Mutations in an antibody Fv directed at a DUF3168 domain-containing protein

The target was a DUF3168 domain-containing protein from Actinomycetes: MPVLAAWPPAARIVGAVVDDVGTVVGETGTDLLVLLQGGQRVIRVRRIGGTDDRVTDIARIDVRVYAVDLSNAEVGSESVRQCLLSGPVATAHGVLDRAETEVGPQEVPSPDPENYRVVSATYRVSVRRR

The starting Fv, with its heavy chain (HC) and light chain (LC) each numbered sequentially, was: VH: EVQLVESGAEVKKPGSSVKVSCKASGGTFRPYKISWVRQAPGQGLEWMGRINIRVRLTRYAQKFQGRVTITADESTSTAYMELSSLRSEDTAVYYCARTEFIDFTYVLDYWGQGTTVTVSS VL: QSALTQPASVSGSLGQSVTISCTGTSSDVGFYAGVSWYQQHPGKAPNLMIYDTNRASGVSNRFSGSKSGNTASLTISGLQAEDEADYYCSSIGNPDTTVFGGGTKLTVL

In silico complex, binder last:
């Protein structure tokens, strides 16, 4: 038998679950300020670690919410948390089986603090092999 | 296989409202995002709005804000679009489409057959 | 007010290639996200062909999508009679909506 197929991509699954909270972006070349000037929240989702038990991929996912003001970023980050905790979700990238909050929403340093604020949270996300 | 079946054609008077249904069946995706798109005779596609059924959030195109209401009934897997204060310009085919967020963009991957709404004075 | 600009029509001969363009503005169109393409035959619902640079399931490899700056392109190679249809581009709008281009009628000569 060749190597087993990869698990579905946990970060893409998370992005699809939270896509209505704000604009989910991928590449770092995206001009965040252009997007933020429209009053939108911008969301970046990154896998920062994880483990497995050979059946379930248990990904450590960082979700960052960007907004012009802190209150909007905080509301967005809490909305992300509720979307992820509200049970299993099927997406085009795969199924989010479960999420747990590892580190709750907190403000983190902004690369451009005069123009926007950043709220981060960390989740433990379970995805099964399909 | 995912299928979207819309309600039948409607003839309406100006000033009235129309409510089109879109019943989803098949597939393994229970939480749907559904968009509504209309097309007037000889014209292009015009996105009206979207509902995320799982979280009950809606997004509307600016043009239709205040006149369109999109709802869903999870127990029957049915989405609804209601357009009020109808005018002759609202004569169009109204499509529902399943909407997925894939690789940072929205795609409408399965479409209903379309519902013709005729507004005549 | 956002718009995706497409040519009203394009034509090509059987077996040749044709390219349909879709141009947006930086203020309203989310080319940061990607562009999808839809085919619509007369009297029928639209059909998803391309999302970003990927072909939808079951779509011939004669169809390809690309993007450069504020312009996305749909290229159809080896034109066949059944490719005659209307083609629409679509992208994410601001705030987090969907916009369609005006559509392009492809005539196969």
């Amino acid at each position: 038998m060749p190597v087993l197929a990869a698990w579905p991509p946990a970060a893409r699954i998370v992005g699809a679950v939270v896509d209505d909270v704000g604009t989910v972006v991928g590449e770092t070349g995206t001009d965040l300020l252009v997007l933020l000037q429209g009053g939108q929240r911008v969301i970046r989702v990154r896998r920062i670690g994880g483990t497995d038990d050979r059946v379930t991929d248990i990904a450590r996912i960082d979700v960052r919410v960007y907004a012009v003001d802190l209150s909007n970023a905080e509301v967005g980050s809490e909305s992300v948390r509720q979307c992820l905790l509200s049970g299993p979700v099927a997406t085009a990238h795969g199924v989010l089986d479960r999420a747990e909050t590892e580190v709750g929403p907190q403000e983190v340093p902004s690369p451009d603090p005069e123009n926007y604020r950043v709220v981060s949270a960390t989740y433990r996300v379970s995805v099964r092999r399909r | 296989e995912v299928q979207l079946v819309e309600s039948g054609a409607e003839v309406k008077k100006p000033g009235s409202s129309v409510k089109v249904s879109c019943k989803a069946s098949g597939g393994t995706f229970r939480p749907y995002k559904i968009s509504w798109v209309r097309q007037a005779p000889g014209q292009g596609l015009e996105w009206m709005g979207r509902i995320n059924i799982r979280v009950r959030l809606t997004r509307y195109a600016q043009k239709f804000q205040g006149r369109v209401t999109i709802t869903a009934d999870e127990s029957t897997s049915t989405a609804y679009m209601e357009l009020s204060s109808l005018r002759s310009e609202d004569t169009a085919v109204y499509y529902c489409a399943r909407t997925e967020f894939i690789d940072f963009t929205y795609v409408l991957d399965y479409w209903g057959q379309g519902t013709t709404v005729t507004v005549s004075s | 007010q956002s718009a995706l600009t497409q040519p009203a029509s394009v034509s090509g001969s059987l077996g040749q290639s044709v390219t349909i363009s879709c141009t947006g503005t930086s203020s309203d169109v989310g080319f940061y996200a990607g562009v999808s393409w839809y085919q619509q035959h007369p009297g029928k619902a639209p059909n998803l062909m391309i999302y970003d640079t990927n072909r939808a399931s079951g779509v011939s490899n004669r169809f390809s999508g690309s993007k450069s700056g504020n312009t996305a392109s749909l290229t159809i190679s080896g034109l066949q009679a059944e490719d005659e249809a209307d083609y629409y581009c679509s992208s994410i709008g601001n705030p987090d909506t969907t916009v369609f281009g005006g559509g392009t009628k492809l005539t196969v000569l």

All structures and changes in binding described here were predicted by computation, and none was measured.

1. After HC K33R/LC Y32G, predicted affinity for the target was far lower. In the starting design, HC K33 in CDR-H1 formed a salt bridge with target D19, and LC Y32 in CDR-L1 lay against target T30 and L35. Arginine kept the charge but changed its reach, while glycine removed the ring altogether. The variant could not be placed reliably on the target, and neither mutation could be singled out. The starting design remained the incumbent.

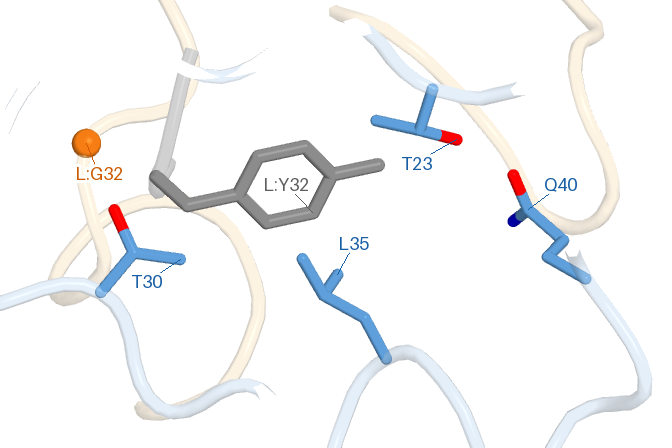
LC Y32G is overlaid on the incumbent's pose near target T23, T30, L35 and Q40, with the old side chain gray, the new one orange and target residues blue. Throughout, dashed lines are the polar contacts of just the one model drawn; the text counts only contacts that most of the models share.

2. If HC F104P were made, binding would probably be severely compromised. The CDR-H3 phenylalanine had rested against R12 in a target helix and V24, V25 and G26 in a target loop. With proline, no dependable complex emerged. Loss of the broad aromatic surface was a likely cause, perhaps compounded by proline's restriction of the backbone.

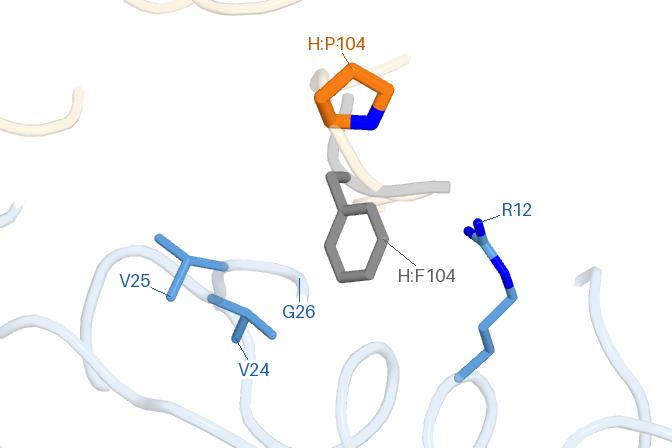
HC F104P is shown with target R12, V24, V25 and G26.

3. Modelling HC N52K/F104Q suggested much poorer binding. HC N52 in CDR-H2 had nestled against target D20 and hydrogen-bonded to it. Lysine offered a complementary charge but was perhaps too long for that spot, and glutamine put a flexible polar group in place of the HC F104 ring. The binding geometry was uncertain, and the two effects could not be separated.

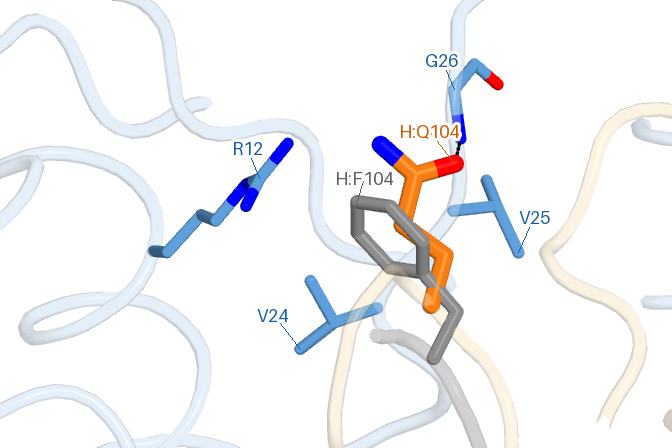
HC F104Q is shown with target R12, V24, V25 and G26.

4. Relative to the incumbent, HC F29M/R54Q/I102T was predicted to disfavor complex formation strongly. HC R54 in CDR-H2 had hydrogen-bonded to the backbone of target C83 and leaned on target V89, while HC I102 in CDR-H3 had touched target A92. HC F29 had no consistent target contact, although it may have supported CDR-H1 from within. Without a trustworthy model of the complex, lost contacts and altered loop shape both remained possible explanations.

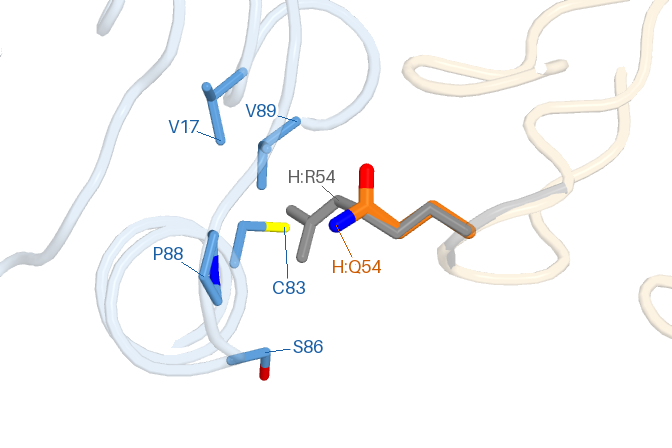
HC R54Q is overlaid on the incumbent's pose near target V17, C83, S86, P88 and V89.

5. After HC R50K/HC F104L/LC Y32W, computed affinity fell sharply. HC R50 in CDR-H2 had formed a salt bridge with target D20, and the two aromatic residues had supplied packing. Each mutation preserved a broad chemical class, whether cationic, hydrophobic or aromatic, yet no convincing bound arrangement was found. Exact shape apparently mattered at one or more of these positions.

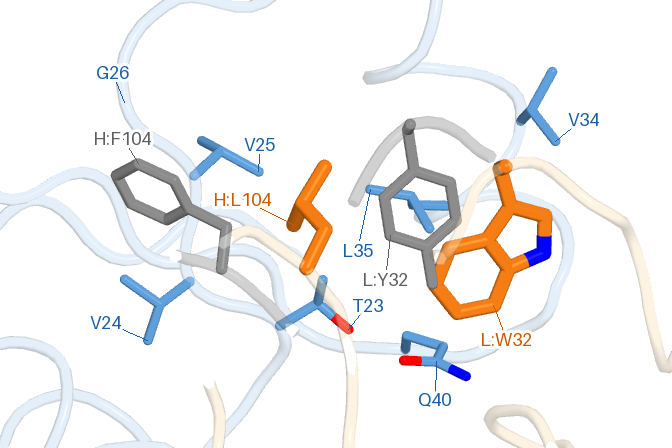
LC Y32W and HC F104L are shown with target T23, V24, V25, G26, V34, L35 and Q40.

6. With HC F104S, binding would be expected to suffer greatly. The variant had no well-defined position on the target. Serine was probably too small and polar to span target R12 and the V24–G26 loop. Since it lacked proline's backbone constraint, this single mutation pointed more directly to the value of the ring itself.

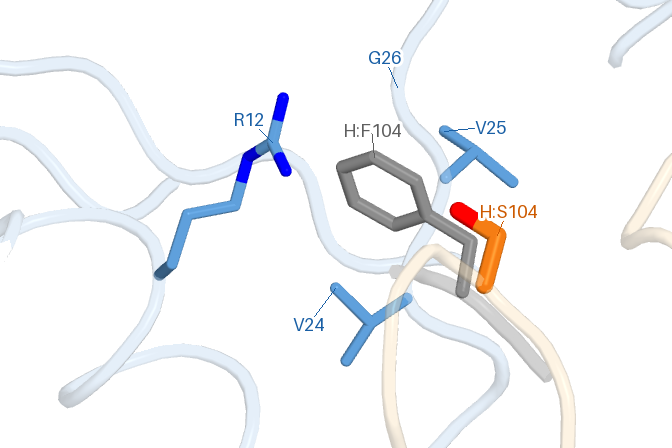
HC F104S is overlaid on the incumbent's pose near target R12, V24, V25 and G26.

7. Calculations on HC F104I/LC Y32L suggested far poorer binding. Both mutations replaced a flat ring at the interface with a branched aliphatic side chain, and the complex could not be modelled with confidence. Hydrophobicity alone seemed insufficient at one or both sites.

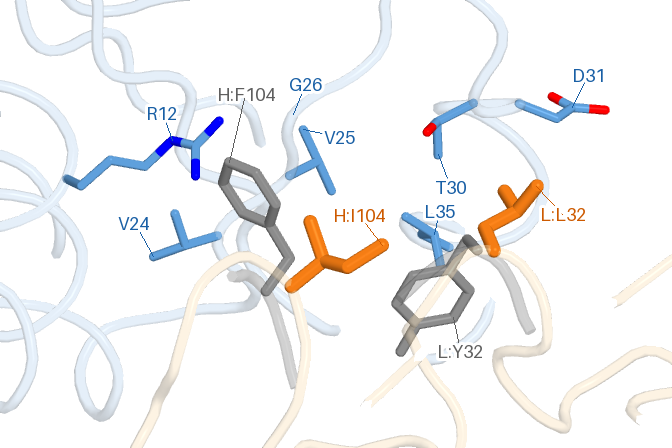
HC F104I and LC Y32L are overlaid on the incumbent's pose near target R12, V24, V25, G26, T30, D31 and L35.

8. Compared with the incumbent, HC R54L/V55W/E100Y seemed in the model to disfavor association heavily. HC R54 had engaged target C83 and V89, its neighbor HC V55 had only grazed target C83, and HC E100 in CDR-H3 had lain against target A92. The two large new rings may have crowded the interface, but no reliable structure was obtained to support that inference. The starting design was again retained.

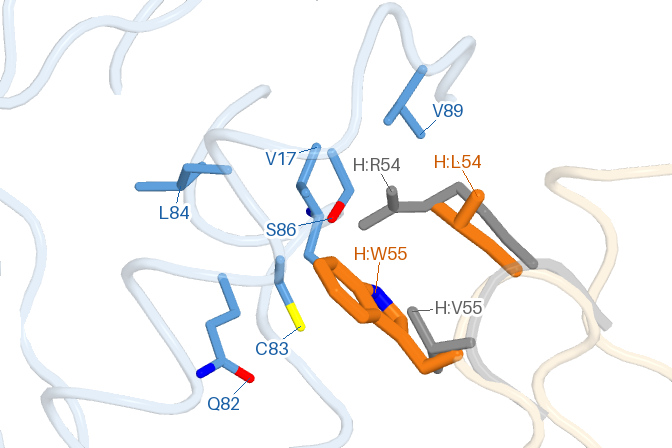
HC V55W and HC R54L are overlaid on the incumbent's pose near target V17, Q82, C83, L84, S86 and V89.

9. After HC P31D, predicted affinity was higher. The CDR-H1 proline had merely brushed V89 and A90 in a target strand. Aspartate packed against target V89 and hydrogen-bonded to the backbone of target A90. Turning a glancing contact into a directional one plausibly explained the gain, and this variant became the incumbent.

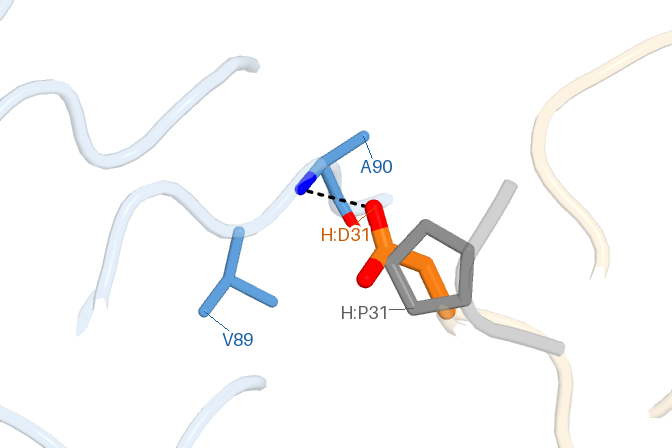
HC P31D is shown with target V89 and A90.

10. If HC R59S were added, binding would be expected to weaken greatly. In the incumbent, this CDR-H2 arginine held target D20 through both a salt bridge and a hydrogen bond to its backbone. The short, neutral serine made no lasting target contact. New hydrogen bonds from LC G93 and LC N94 to target Q40 apparently could not compensate, and the mutation was not kept.

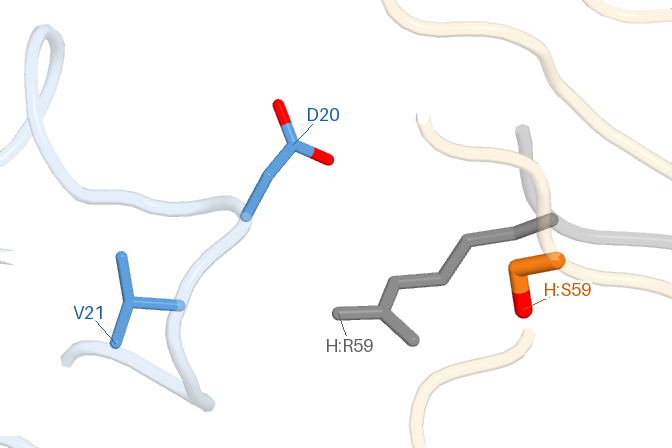
HC R59S is shown with target D20 and V21.

11. Modelling HC L57I/LC P95N suggested better binding. The isoleucine in CDR-H2 packed against target D20 much as leucine had. In CDR-L3, asparagine preserved the packing on target Q40 and added a backbone hydrogen bond to it. Elsewhere, HC V55 settled against target C83. These added contacts may have accounted for the gain, although neither mutation was tested alone. Both passed into the new incumbent.

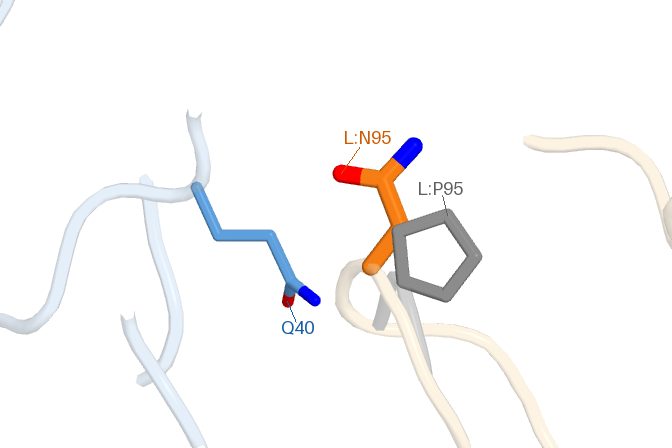
LC P95N is shown with target Q40.

12. Relative to the incumbent, HC F104Y/LC N95G was predicted to leave complex formation about the same. Tyrosine kept the packing against target R12, V24, V25 and G26 and added a hydrogen bond to target R12. Hydrogen bonds also appeared from HC N52 to target D19 and from HC Y106 to target D20. Glycine, however, only skimmed target T23 and Q40, giving up the asparagine's hold. Gains and losses may have cancelled, or both may have been small. The incumbent stood.

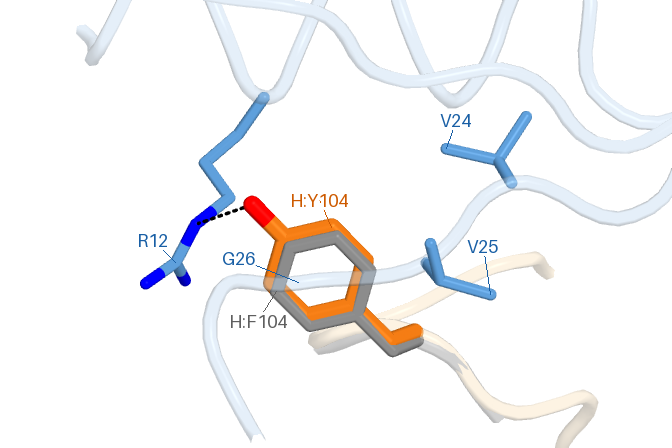
HC F104Y is shown with target R12, V24, V25 and G26.

13. After HC K33T/HC D103S/LC V29F, computed affinity was far lower. The HC mutations removed the charges behind two salt bridges, from HC K33 to target D19 and from HC D103 in CDR-H3 to target R12. LC V29 in CDR-L1, which had scarcely reached target V34, became much bulkier. No credible bound structure resulted. Loss of the ion pairs was a reasonable explanation, but it was not isolated.

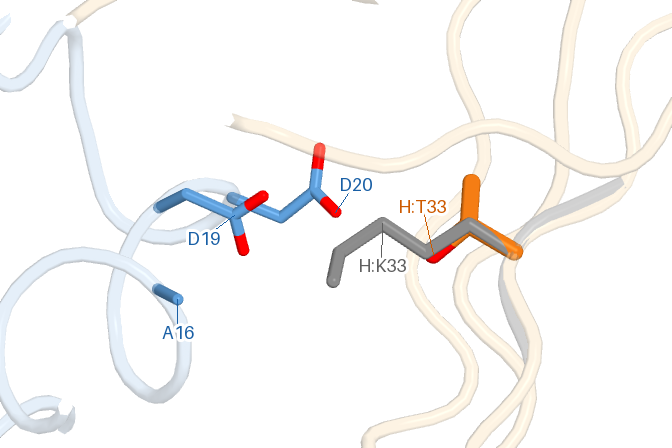
HC K33T is overlaid on the incumbent's pose near target A16, D19 and D20.

14. Calculations on HC R54F/LC D28K/LC I92R suggested better binding. In the incumbent, HC R54 packed only against target V89, whereas phenylalanine reached target V17, C83, S86 and V89, a largely nonpolar patch that seemed to suit a ring. Neither LC position had made a steady contact before. LC R92 in CDR-L3 now hydrogen-bonded to the backbone of target V24, while LC K28 in CDR-L1 lightly touched target D31. HC R30 also gained hydrogen bonds to the backbone of target S86 and P88, and HC N52 gained one to target D19. Credit could not be divided among the three mutations, and all were carried forward.

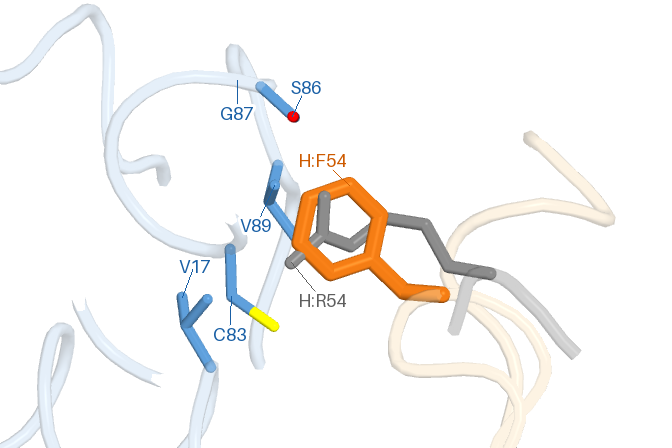
HC R54F is shown with target V17, C83, S86, G87 and V89.

Variant 14 was the best design overall and was predicted to bind far better than the start. It carried HC P31D/R54F/L57I and LC D28K/I92R/P95N, giving the sequence: VH: EVQLVESGAEVKKPGSSVKVSCKASGGTFRDYKISWVRQAPGQGLEWMGRINIFVRITRYAQKFQGRVTITADESTSTAYMELSSLRSEDTAVYYCARTEFIDFTYVLDYWGQGTTVTVSS VL: QSALTQPASVSGSLGQSVTISCTGTSSKVGFYAGVSWYQQHPGKAPNLMIYDTNRASGVSNRFSGSKSGNTASLTISGLQAEDEADYYCSSRGNNDTTVFGGGTKLTVL

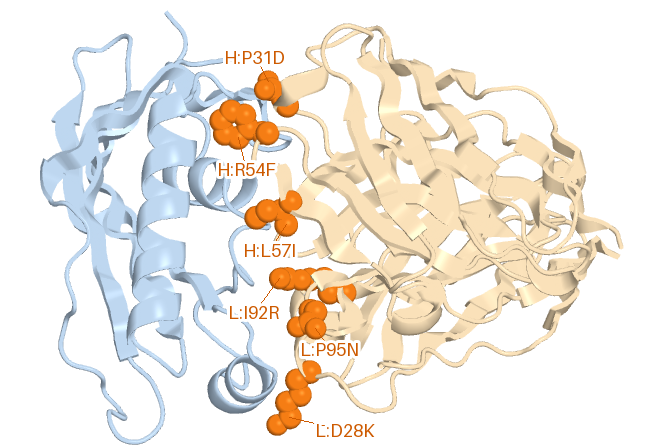
The final complex is shown with the target pale blue, the binder pale orange and the side chains that differ from the start as orange spheres.

The predictions favored a binder that surrounded the target's acidic D19–D20 pair with cations and hydrogen-bond donors. HC K33, R50 and R59 supplied the charges, and HC N52 and Y106 the neutral donors. HC D103 provided the opposite charge for target R12. Aromatic CDR-H3 residues covered the adjoining helix and loop, with HC F101 on target G15, A16, D19 and V24, and phenylalanine, or apparently tyrosine, at HC 104 against target R12 and V24–G26.

Around this core, the predictions favored aspartate at HC 31, bonded to the backbone of the target strand. Phenylalanine at HC 54 for the nonpolar patch, arginine at LC 92 for the target V24 backbone and asparagine at LC 95 beside target Q40 were supported only in combination with other mutations. The clearest changes to avoid were removing the ring at HC 104 and trading HC R59 for a short neutral residue. Every variant that altered HC K33, HC R50, HC N52, HC D103 or LC Y32 was also predicted to bind far worse, although none of those positions was changed alone.